# Antibody changes at a loop-and-strand site on a Dysgonomonas glyoxalase

A tryptophan projecting from a loop marks this site on a glyoxalase from Dysgonomonas, among short strands, helices and charged side chains. The binder is an antibody Fv. All structures and binding outcomes here are computational predictions, computed rather than measured.

Target: METTNLSVCFHTQKIAECKDFYVNNLDAVVTFDSEWYIVLHVDKLKQFSLCFMTPQDETPLYGKGGVTLNFMVNDVDKVYNELVEVKKLQPIRDLTSNPWGDRSFILSDPLGNRLYVYSEIKPSDEYKNCIK

Starting antibody: VH: QVQLQQPGTDLVKPGASVKLSCKASGYDLDDYDLHWVKQRPGQGLEWIGNIMPFFGMANQNEKFKNKATLTVDKSSSTAYMHLSSLTSEDSAVYYCAIMAPGYDYWGQGTTLTVSS VL: DIVMTQSQKFMSTSVGDRVSVTCKASQNIDRYVAWYQQKPGQSPKALIYSASKRHSGVPDRFTGSGSGTDFTLTISDVQSEDLTEYFCEQGYRGSATFGGGTKLEIK

This is the structural model for those sequences.
């Protein structure tokens, strides 16, 4: 299989809340907009989409936990200032440098997904052999 | 509001173990890593390690790998450092601290004296 | 392993002077240096983070500069309460390493 794109779809009744959160706070662009299904892009090239859909069948609603969305950014300190200090979003883990090779802070979205926002740094010696 | 409360002193015998406490209040424990720092009389600051409550993980200075064990009890918002096989070299002030960008808080330190 | 070197253990200065405390990292740590002040019998107090940003409540006379491997804490218009010890600290890789300290003394 030669995949040319990948997206994730969350089955939820909170489409409006998700649209508002990602568009207003993360500058997401809506590319499909209906009462039962939306597609958002969080990158300038529209290569990475998040989809939110009201189930039309017996599909269970997405629950809390178990998913982290990783947002690699060029300068995590600048993004932290924009989202936390200016927009007043509340991190569930504050900005810190981590031994495994990134500097990050963590937010939560309306569905309870962890939003791991990070830039790469050099890892500690303990983790150097984990990097390929 | 943010407070890191440590007992002021502890006196222990050589060869024994001790469990030093740091009670955190005024913030969500998961928000910040807690660091432990050693300072011998008249000497500089030495990092022992940290605990990352959000991940339930610890990260330690190699020098203290066999000396110190770092844990946290989230239900009591208390971090612990267990020091084993105590010698006179372990006599020091031990601080717990948050050392985050723009968010710096230190306990007042526990003076540990290892004496017969 | 990152070593932070403060080459001057002691520095003499006078009230009203300008003094610079230096710190050198053994490898590139970008801007991820903090500066601490410690008065006798007290816990360390953070002055500067991210090389040049002041913590809240720190007087304007304390300024930090540098990037990469060479970092400087500058105290303008030195006050008598500033005649104490200063440590640099790196937090680049999720660990911390302190410099050996520089004590400011009356000239």

Numbering runs sequentially along each chain, not by an antibody scheme. Antibody residues are labeled heavy-chain or light-chain, and unlabeled residues are the target's. Each variant is made from, and compared with, the best design so far, called the template.

## Light-chain Tyr32→Ala

This CDR-L1 tyrosine hydrogen-bonds to Asp77 and rests against Arg103. With alanine, the variant scores far below the template. No reliable binding pose emerges, perhaps because a methyl group is too small to cover Arg103.

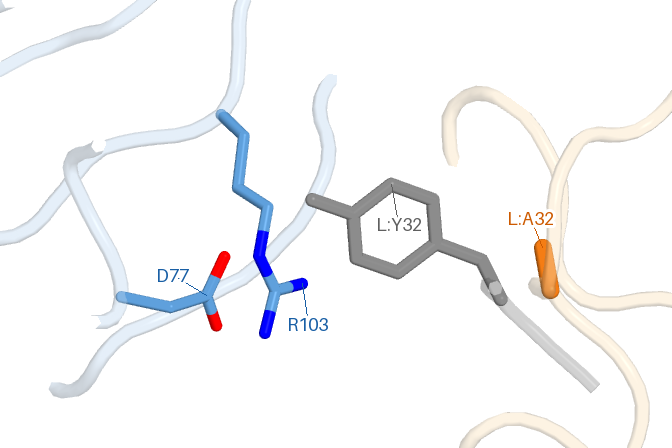
Light-chain Tyr32→Ala near Asp77 and Arg103, with the old side chain gray, the new one orange and target residues blue. These views use one predicted model apiece and draw its polar contacts as dashes; the description keeps to bonds found in a majority of the models.

## Heavy-chain Met52→Ser + light-chain Arg31→Ser + light-chain Gly94→Tyr

The methionine lies against Trp100, the arginine forms salt bridges with Asp75 and Asp77, and the glycine grazes Ser97, Asn98 and Pro99. The calculation strongly disfavors the combination and cannot place it with confidence. Shedding nonpolar contact and charge pairing together could explain this, but the changes cannot be separated.

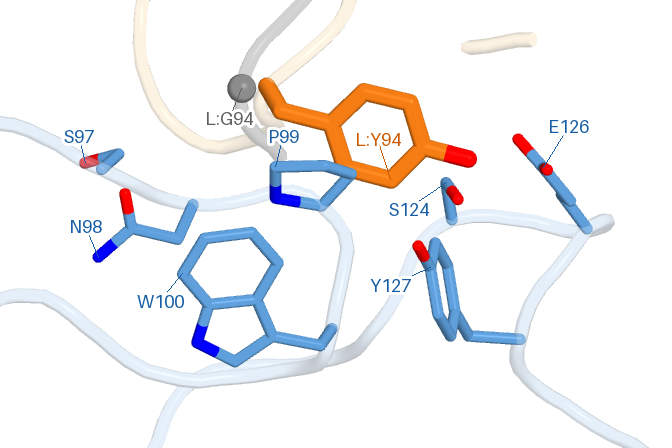
Light-chain Gly94→Tyr, overlaid on the template's pose, near Ser97, Asn98, Pro99 and Ser124.

## Heavy-chain Phe54→Leu + light-chain Gln27→Arg + light-chain Arg31→Phe

The CDR-H2 phenylalanine sits against Ile92, Arg93, Ile106 and Arg114. The glutamine brushes Lys122, and the arginine pairs with Asp75 and Asp77. This variant ranks much worse, with no dependable pose. Plausible costs are the missing ring, the removed salt bridges and added positive charge near Lys122.

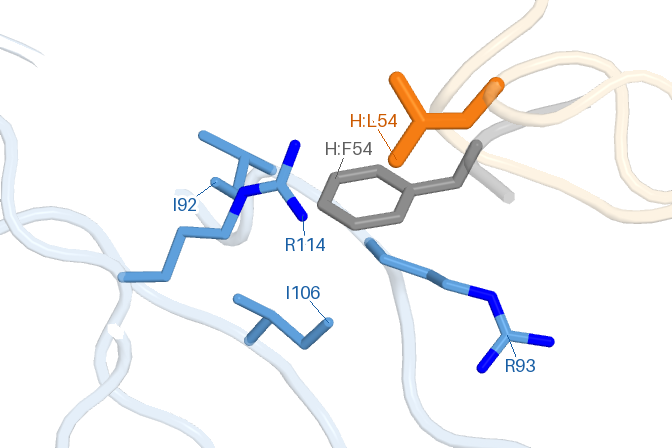
Heavy-chain Phe54→Leu, overlaid on the template's pose, among Ile92, Arg93, Ile106 and Arg114.

## Heavy-chain Asp31→Glu + heavy-chain Asp33→Ser + light-chain Tyr32→Trp

Heavy-chain Asp31 makes a backbone hydrogen bond with Asp94, heavy-chain Asp33 pairs with Arg93, and the tyrosine meets Asp77 and Arg103. The result is far inferior by the score, and its pose is uncertain. Serine cannot balance the charge of Arg93, and tryptophan may be too bulky, though neither is tested alone.

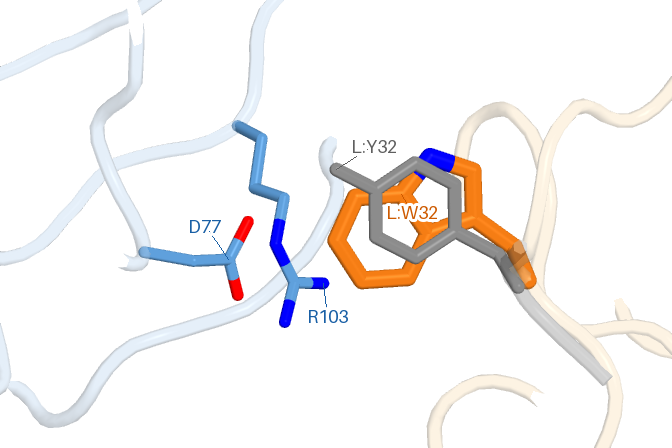
Light-chain Tyr32→Trp, overlaid on the template's pose, beside Asp77 and Arg103.

## Light-chain Tyr32→His

A smaller, more polar ring replaces the tyrosine that contacts Asp77 and Arg103. The modelled interaction gets weaker. Histidine still meets Arg103 but misses Asp77, and light-chain Arg31 loses its salt bridges. In this template, the tyrosine may help hold the loop against the acidic patch.

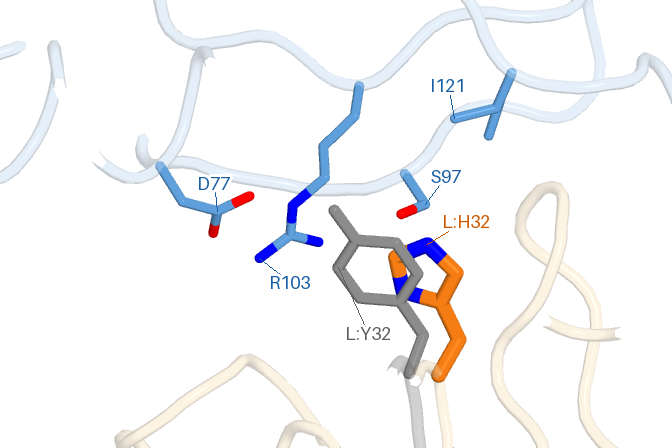
Light-chain Tyr32→His with Asp77, Ser97, Arg103 and Ile121.

## Heavy-chain Gly102→Arg

This CDR-H3 glycine has no lasting contact with the target. The arginine variant is favored by the calculation and becomes the template. The new residue lies along Val84 and Pro91 and engages Asp94 through a salt bridge and a backbone hydrogen bond. Heavy-chain Ala100 now reaches Asp94, and heavy-chain Pro101 meets Tyr80. Arginine probably suits this spot because its long stem covers nonpolar surface while its tip finds an opposite charge.

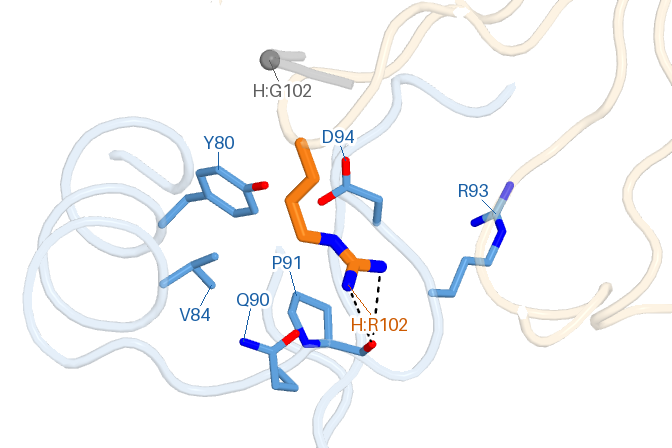
Heavy-chain Gly102→Arg near Val84, Pro91 and Asp94, with the earlier antibody overlaid on the new pose.

## Light-chain Arg93→Thr

This CDR-L3 arginine touches Lys122 despite their like charges. The variant scores about level with the template and is not kept. Threonine only skims Ser97 and Ile121, while heavy-chain Arg102 gains a salt bridge to Glu85 and CDR-H3 loses some packing. Relieved repulsion may be offset by lost contact.

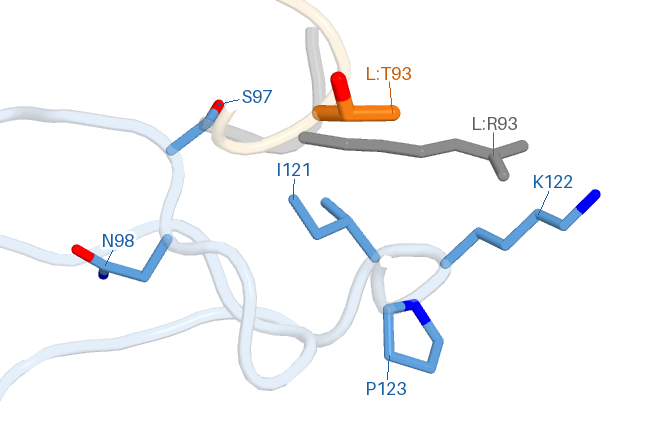
Light-chain Arg93→Thr near Ser97, Ile121 and Lys122.

## Heavy-chain Tyr32→Ser + heavy-chain Asp33→Glu + light-chain Lys53→Pro

The tyrosine covers Asp94, the aspartate pairs with Arg93, and the CDR-L2 lysine scarcely reaches Asp77. The modelled interaction becomes much weaker. Glutamate keeps the salt bridge and adds a hydrogen bond to Thr96, but serine and proline make no stable contact. Uncovering Asp94 may contribute, as may backbone strain from proline.

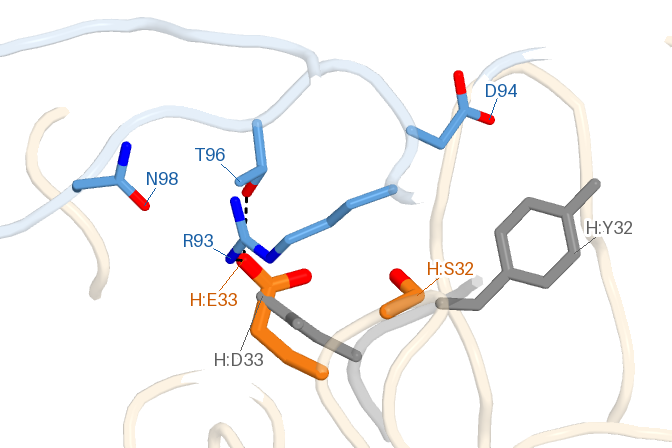
Heavy-chain Asp33→Glu and Tyr32→Ser with Arg93, Asp94 and Thr96.

## Heavy-chain Asp31→Gln + light-chain Tyr32→Val + light-chain Gly94→Tyr

In the template, the aspartate and glycine make backbone hydrogen bonds to Asp94 and Ser97, respectively, and the tyrosine contacts Asp77 and Arg103. The variant ranks better, and all three changes carry forward.

Glutamine keeps the Asp94 bond, hydrogen-bonds to the Pro91 backbone and touches Ile92. Valine retains Arg103, and the new tyrosine spreads over Asn98, Pro99 and Ser124. Light-chain Lys53 now binds Asn81 and Glu85, although heavy-chain Arg102 gives up some contacts. Broader coverage may explain the gain, which belongs to no single change. Light-chain Gly94→Tyr also appeared in a much poorer variant, so context matters.

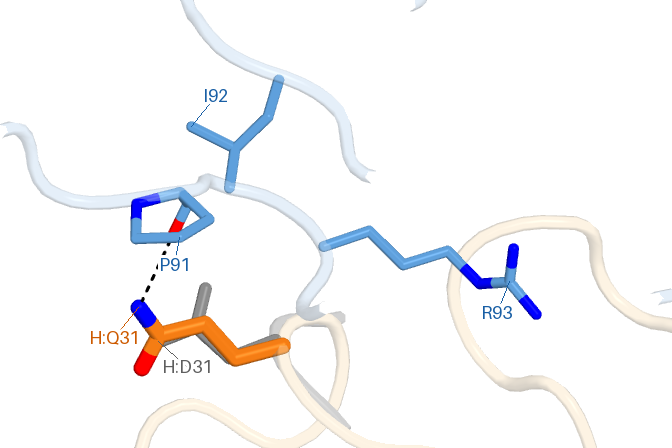
Heavy-chain Asp31→Gln beside Pro91, Ile92 and Arg93.

## Light-chain Tyr49→Trp

This framework tyrosine leans on Glu85 and hydrogen-bonds to it. The tryptophan variant is inferior by the score. Its ring meets Tyr80 instead, and heavy-chain Gln31 slips off Ile92. The tyrosine hydroxyl seems better placed for the carboxylate than anything the larger ring offers.

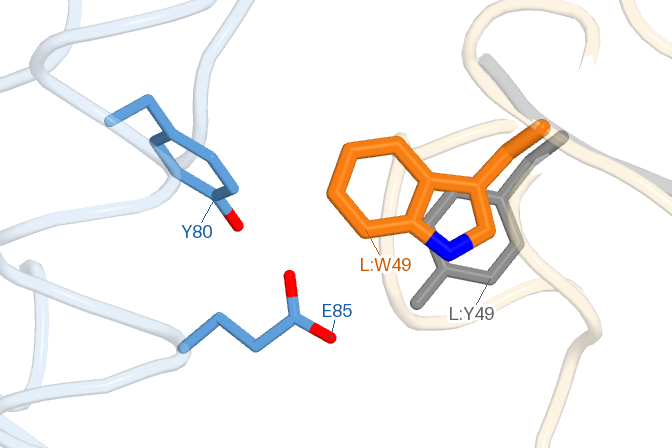
Light-chain Tyr49→Trp with Tyr80 and Glu85.

## Heavy-chain Phe54→Tyr + heavy-chain Met57→Leu + heavy-chain Ala100→Ser

The phenylalanine occupies the patch around Ile92 and Ile106, the methionine touches Trp100, and the alanine meets Asp94. The ranking is essentially unchanged, and the template stays. Each replacement keeps its main partners, although tyrosine loses Arg114. Similar shapes probably allow similar packing.

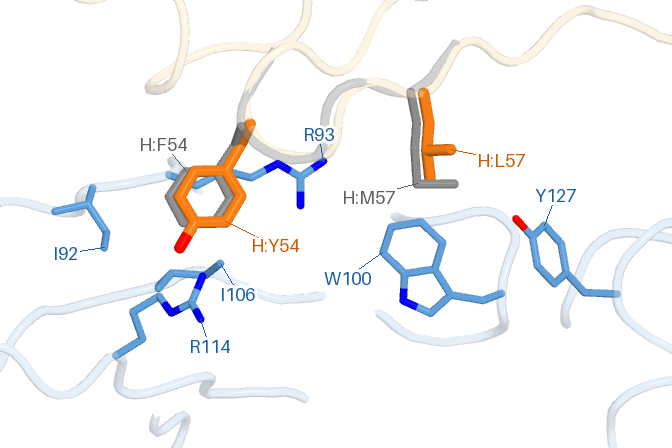
Heavy-chain Phe54→Tyr and Met57→Leu with Ile92, Arg93, Trp100, Ile106 and Arg114.

## Heavy-chain Gln31→Ser + light-chain Lys53→Thr + light-chain Gly91→Ser

The glutamine contacts Pro91, Ile92 and Asp94, the lysine binds Asn81 and Glu85, and the glycine backbone hydrogen-bonds to Ser97 and Arg103. The calculation disfavors this variant. The backbone bonds to Asp94, Ser97 and Arg103 survive, but the contacts of the glutamine and lysine side chains vanish, suggesting that the replacements are too short.

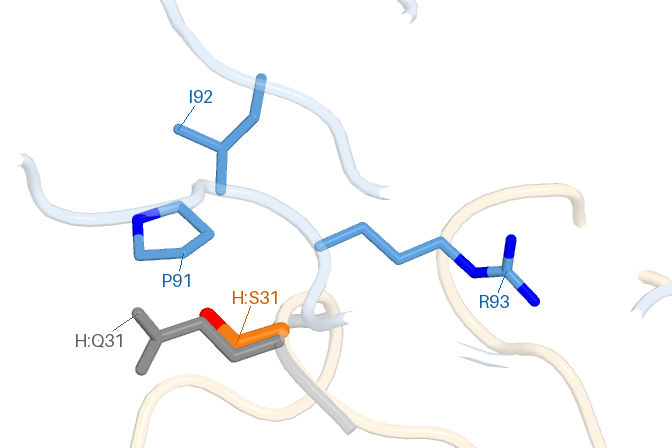
Heavy-chain Gln31→Ser beside Pro91, Ile92 and Arg93.

## Heavy-chain Met52→Ala + heavy-chain Phe54→Tyr + light-chain Lys53→Ser

The methionine rests on Trp100, the phenylalanine on the Ile92 patch, and the lysine reaches Asn81 and Glu85. This variant scores below the template. Tyrosine keeps the packing and adds a hydrogen bond to Arg114, whereas alanine leaves Trp100 and serine loses its hold on the target. Since the tyrosine appeared earlier without a net cost, the shortened side chains are the likelier causes.

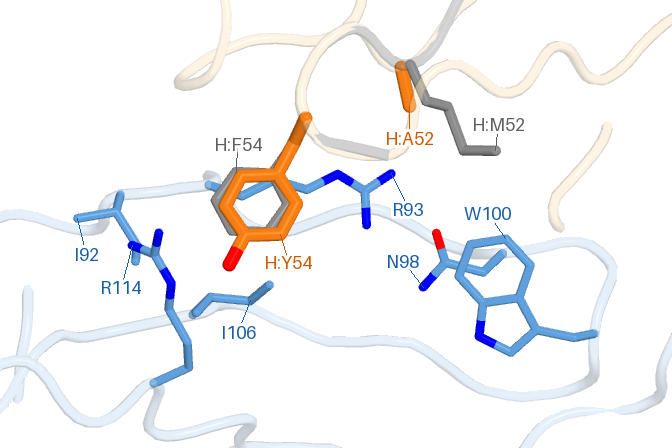
Heavy-chain Phe54→Tyr and Met52→Ala with Ile92, Trp100, Ile106 and Arg114.

## Heavy-chain Tyr32→Ala

This CDR-H1 ring lies against Asp94. With alanine, the variant ranks worse. The position loses contact, and heavy-chain Gln31 lets go of Pro91 and Ile92, although heavy-chain Tyr103 gains a hydrogen bond to Asp94. The ring likely both covers the target and steadies its neighbor.

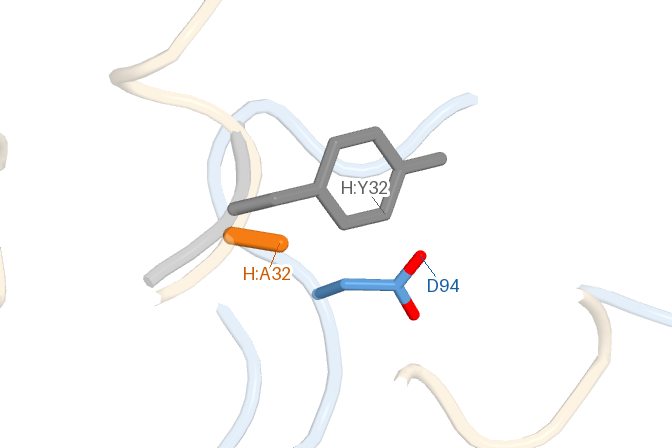
Heavy-chain Tyr32→Ala beside Asp94.

## Heavy-chain Gln31→Ile + light-chain Val32→His + light-chain Arg93→Gln

The glutamine touches Pro91, Ile92 and Asp94, the valine meets Arg103, and the arginine sits against Lys122. The calculation finds little difference, so the template is retained. Isoleucine keeps only the Asp94 backbone bond, histidine still meets Arg103, and the new glutamine grazes Ser97. Several contacts disappear elsewhere, perhaps balanced by less repulsion from Lys122.

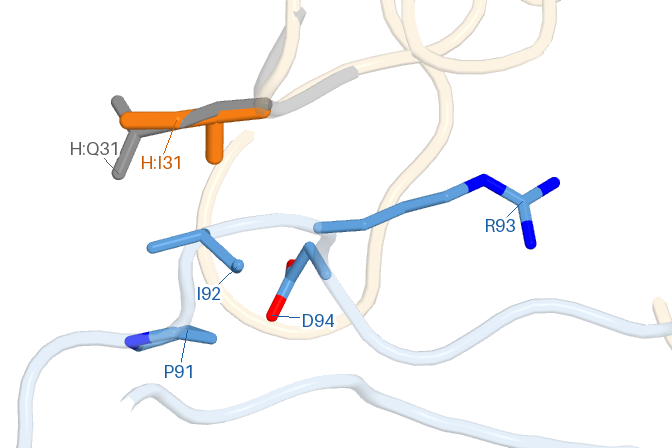
Heavy-chain Gln31→Ile with Pro91, Ile92, Arg93 and Asp94.

## Heavy-chain Ala100→Ser + light-chain Tyr94→Trp + light-chain Ala96→Phe

The heavy-chain alanine touches Asp94, the tyrosine covers Asn98, Pro99 and Ser124, and the light-chain alanine has no regular partner. The modelled interaction gets stronger, and the three changes are adopted.

Serine stays on Asp94, tryptophan extends its coverage to Ser97, and phenylalanine lightly touches Thr96 and Ser97. Heavy-chain Arg102 gains Gln90 and regains Pro91, while heavy-chain Gln31 loses Pro91 and Ile92. The larger rings may fill space along the target, but their separate contributions are unknown.

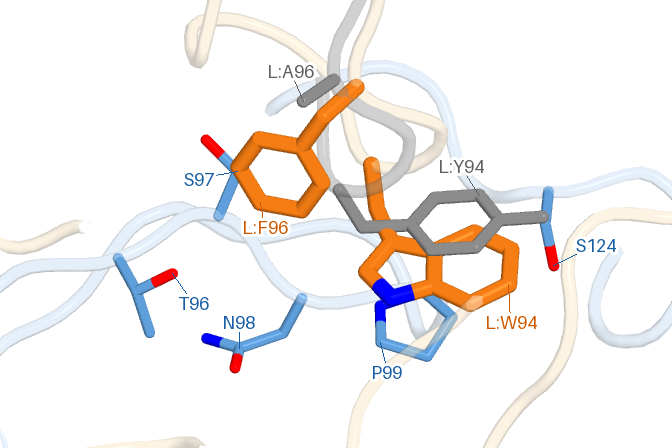
Light-chain Tyr94→Trp and Ala96→Phe with Thr96, Ser97, Asn98, Pro99 and Ser124.

## The resulting design

This last variant is the best overall, ranking far above the start with a confidently predicted interface. It carries heavy-chain Gln31, Ser100 and Arg102, and light-chain Val32, Trp94 and Phe96.

Final antibody: VH: QVQLQQPGTDLVKPGASVKLSCKASGYDLDQYDLHWVKQRPGQGLEWIGNIMPFFGMANQNEKFKNKATLTVDKSSSTAYMHLSSLTSEDSAVYYCAIMSPRYDYWGQGTTLTVSS VL: DIVMTQSQKFMSTSVGDRVSVTCKASQNIDRVVAWYQQKPGQSPKALIYSASKRHSGVPDRFTGSGSGTDFTLTISDVQSEDLTEYFCEQGYRWSFTFGGGTKLEIK

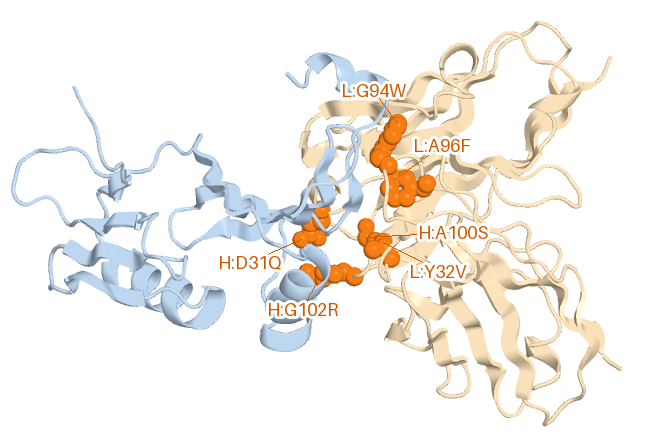
The final complex, with the target pale blue, the antibody pale orange and side chains that differ from the start as orange spheres.

## What the predictions favor at this site

The stretch from Pro91 to Trp100 carries much of the interface. Around Asp94, the predictions favor a ring at heavy-chain 32 and arginine at heavy-chain 102, both supported by single changes. Arg93 pairs with an acid at heavy-chain 33. The Ile92 patch takes phenylalanine or tyrosine at heavy-chain 54, and Trp100 is covered by bulky nonpolar side chains at heavy-chain 52, 55 and 57.

On the light chain, tyrosine at 49 and lysine at 53 suit the helix bearing Asn81 and Glu85. A large aromatic at light-chain 94 covers Pro99, though its benefit is seen only in combinations. Light-chain 32 appears to need enough bulk to reach Arg103, while its bond to Asp77 is dispensable in the later templates. Light-chain 93 tolerates neutral replacements.

The predictions argue against alanine at position 32 of either chain, tryptophan at light-chain 49 and, less directly, short side chains at heavy-chain 52 or light-chain 53. New hydrogen bonds do not rescue the variants that give up established packing at heavy-chain 32 or 52.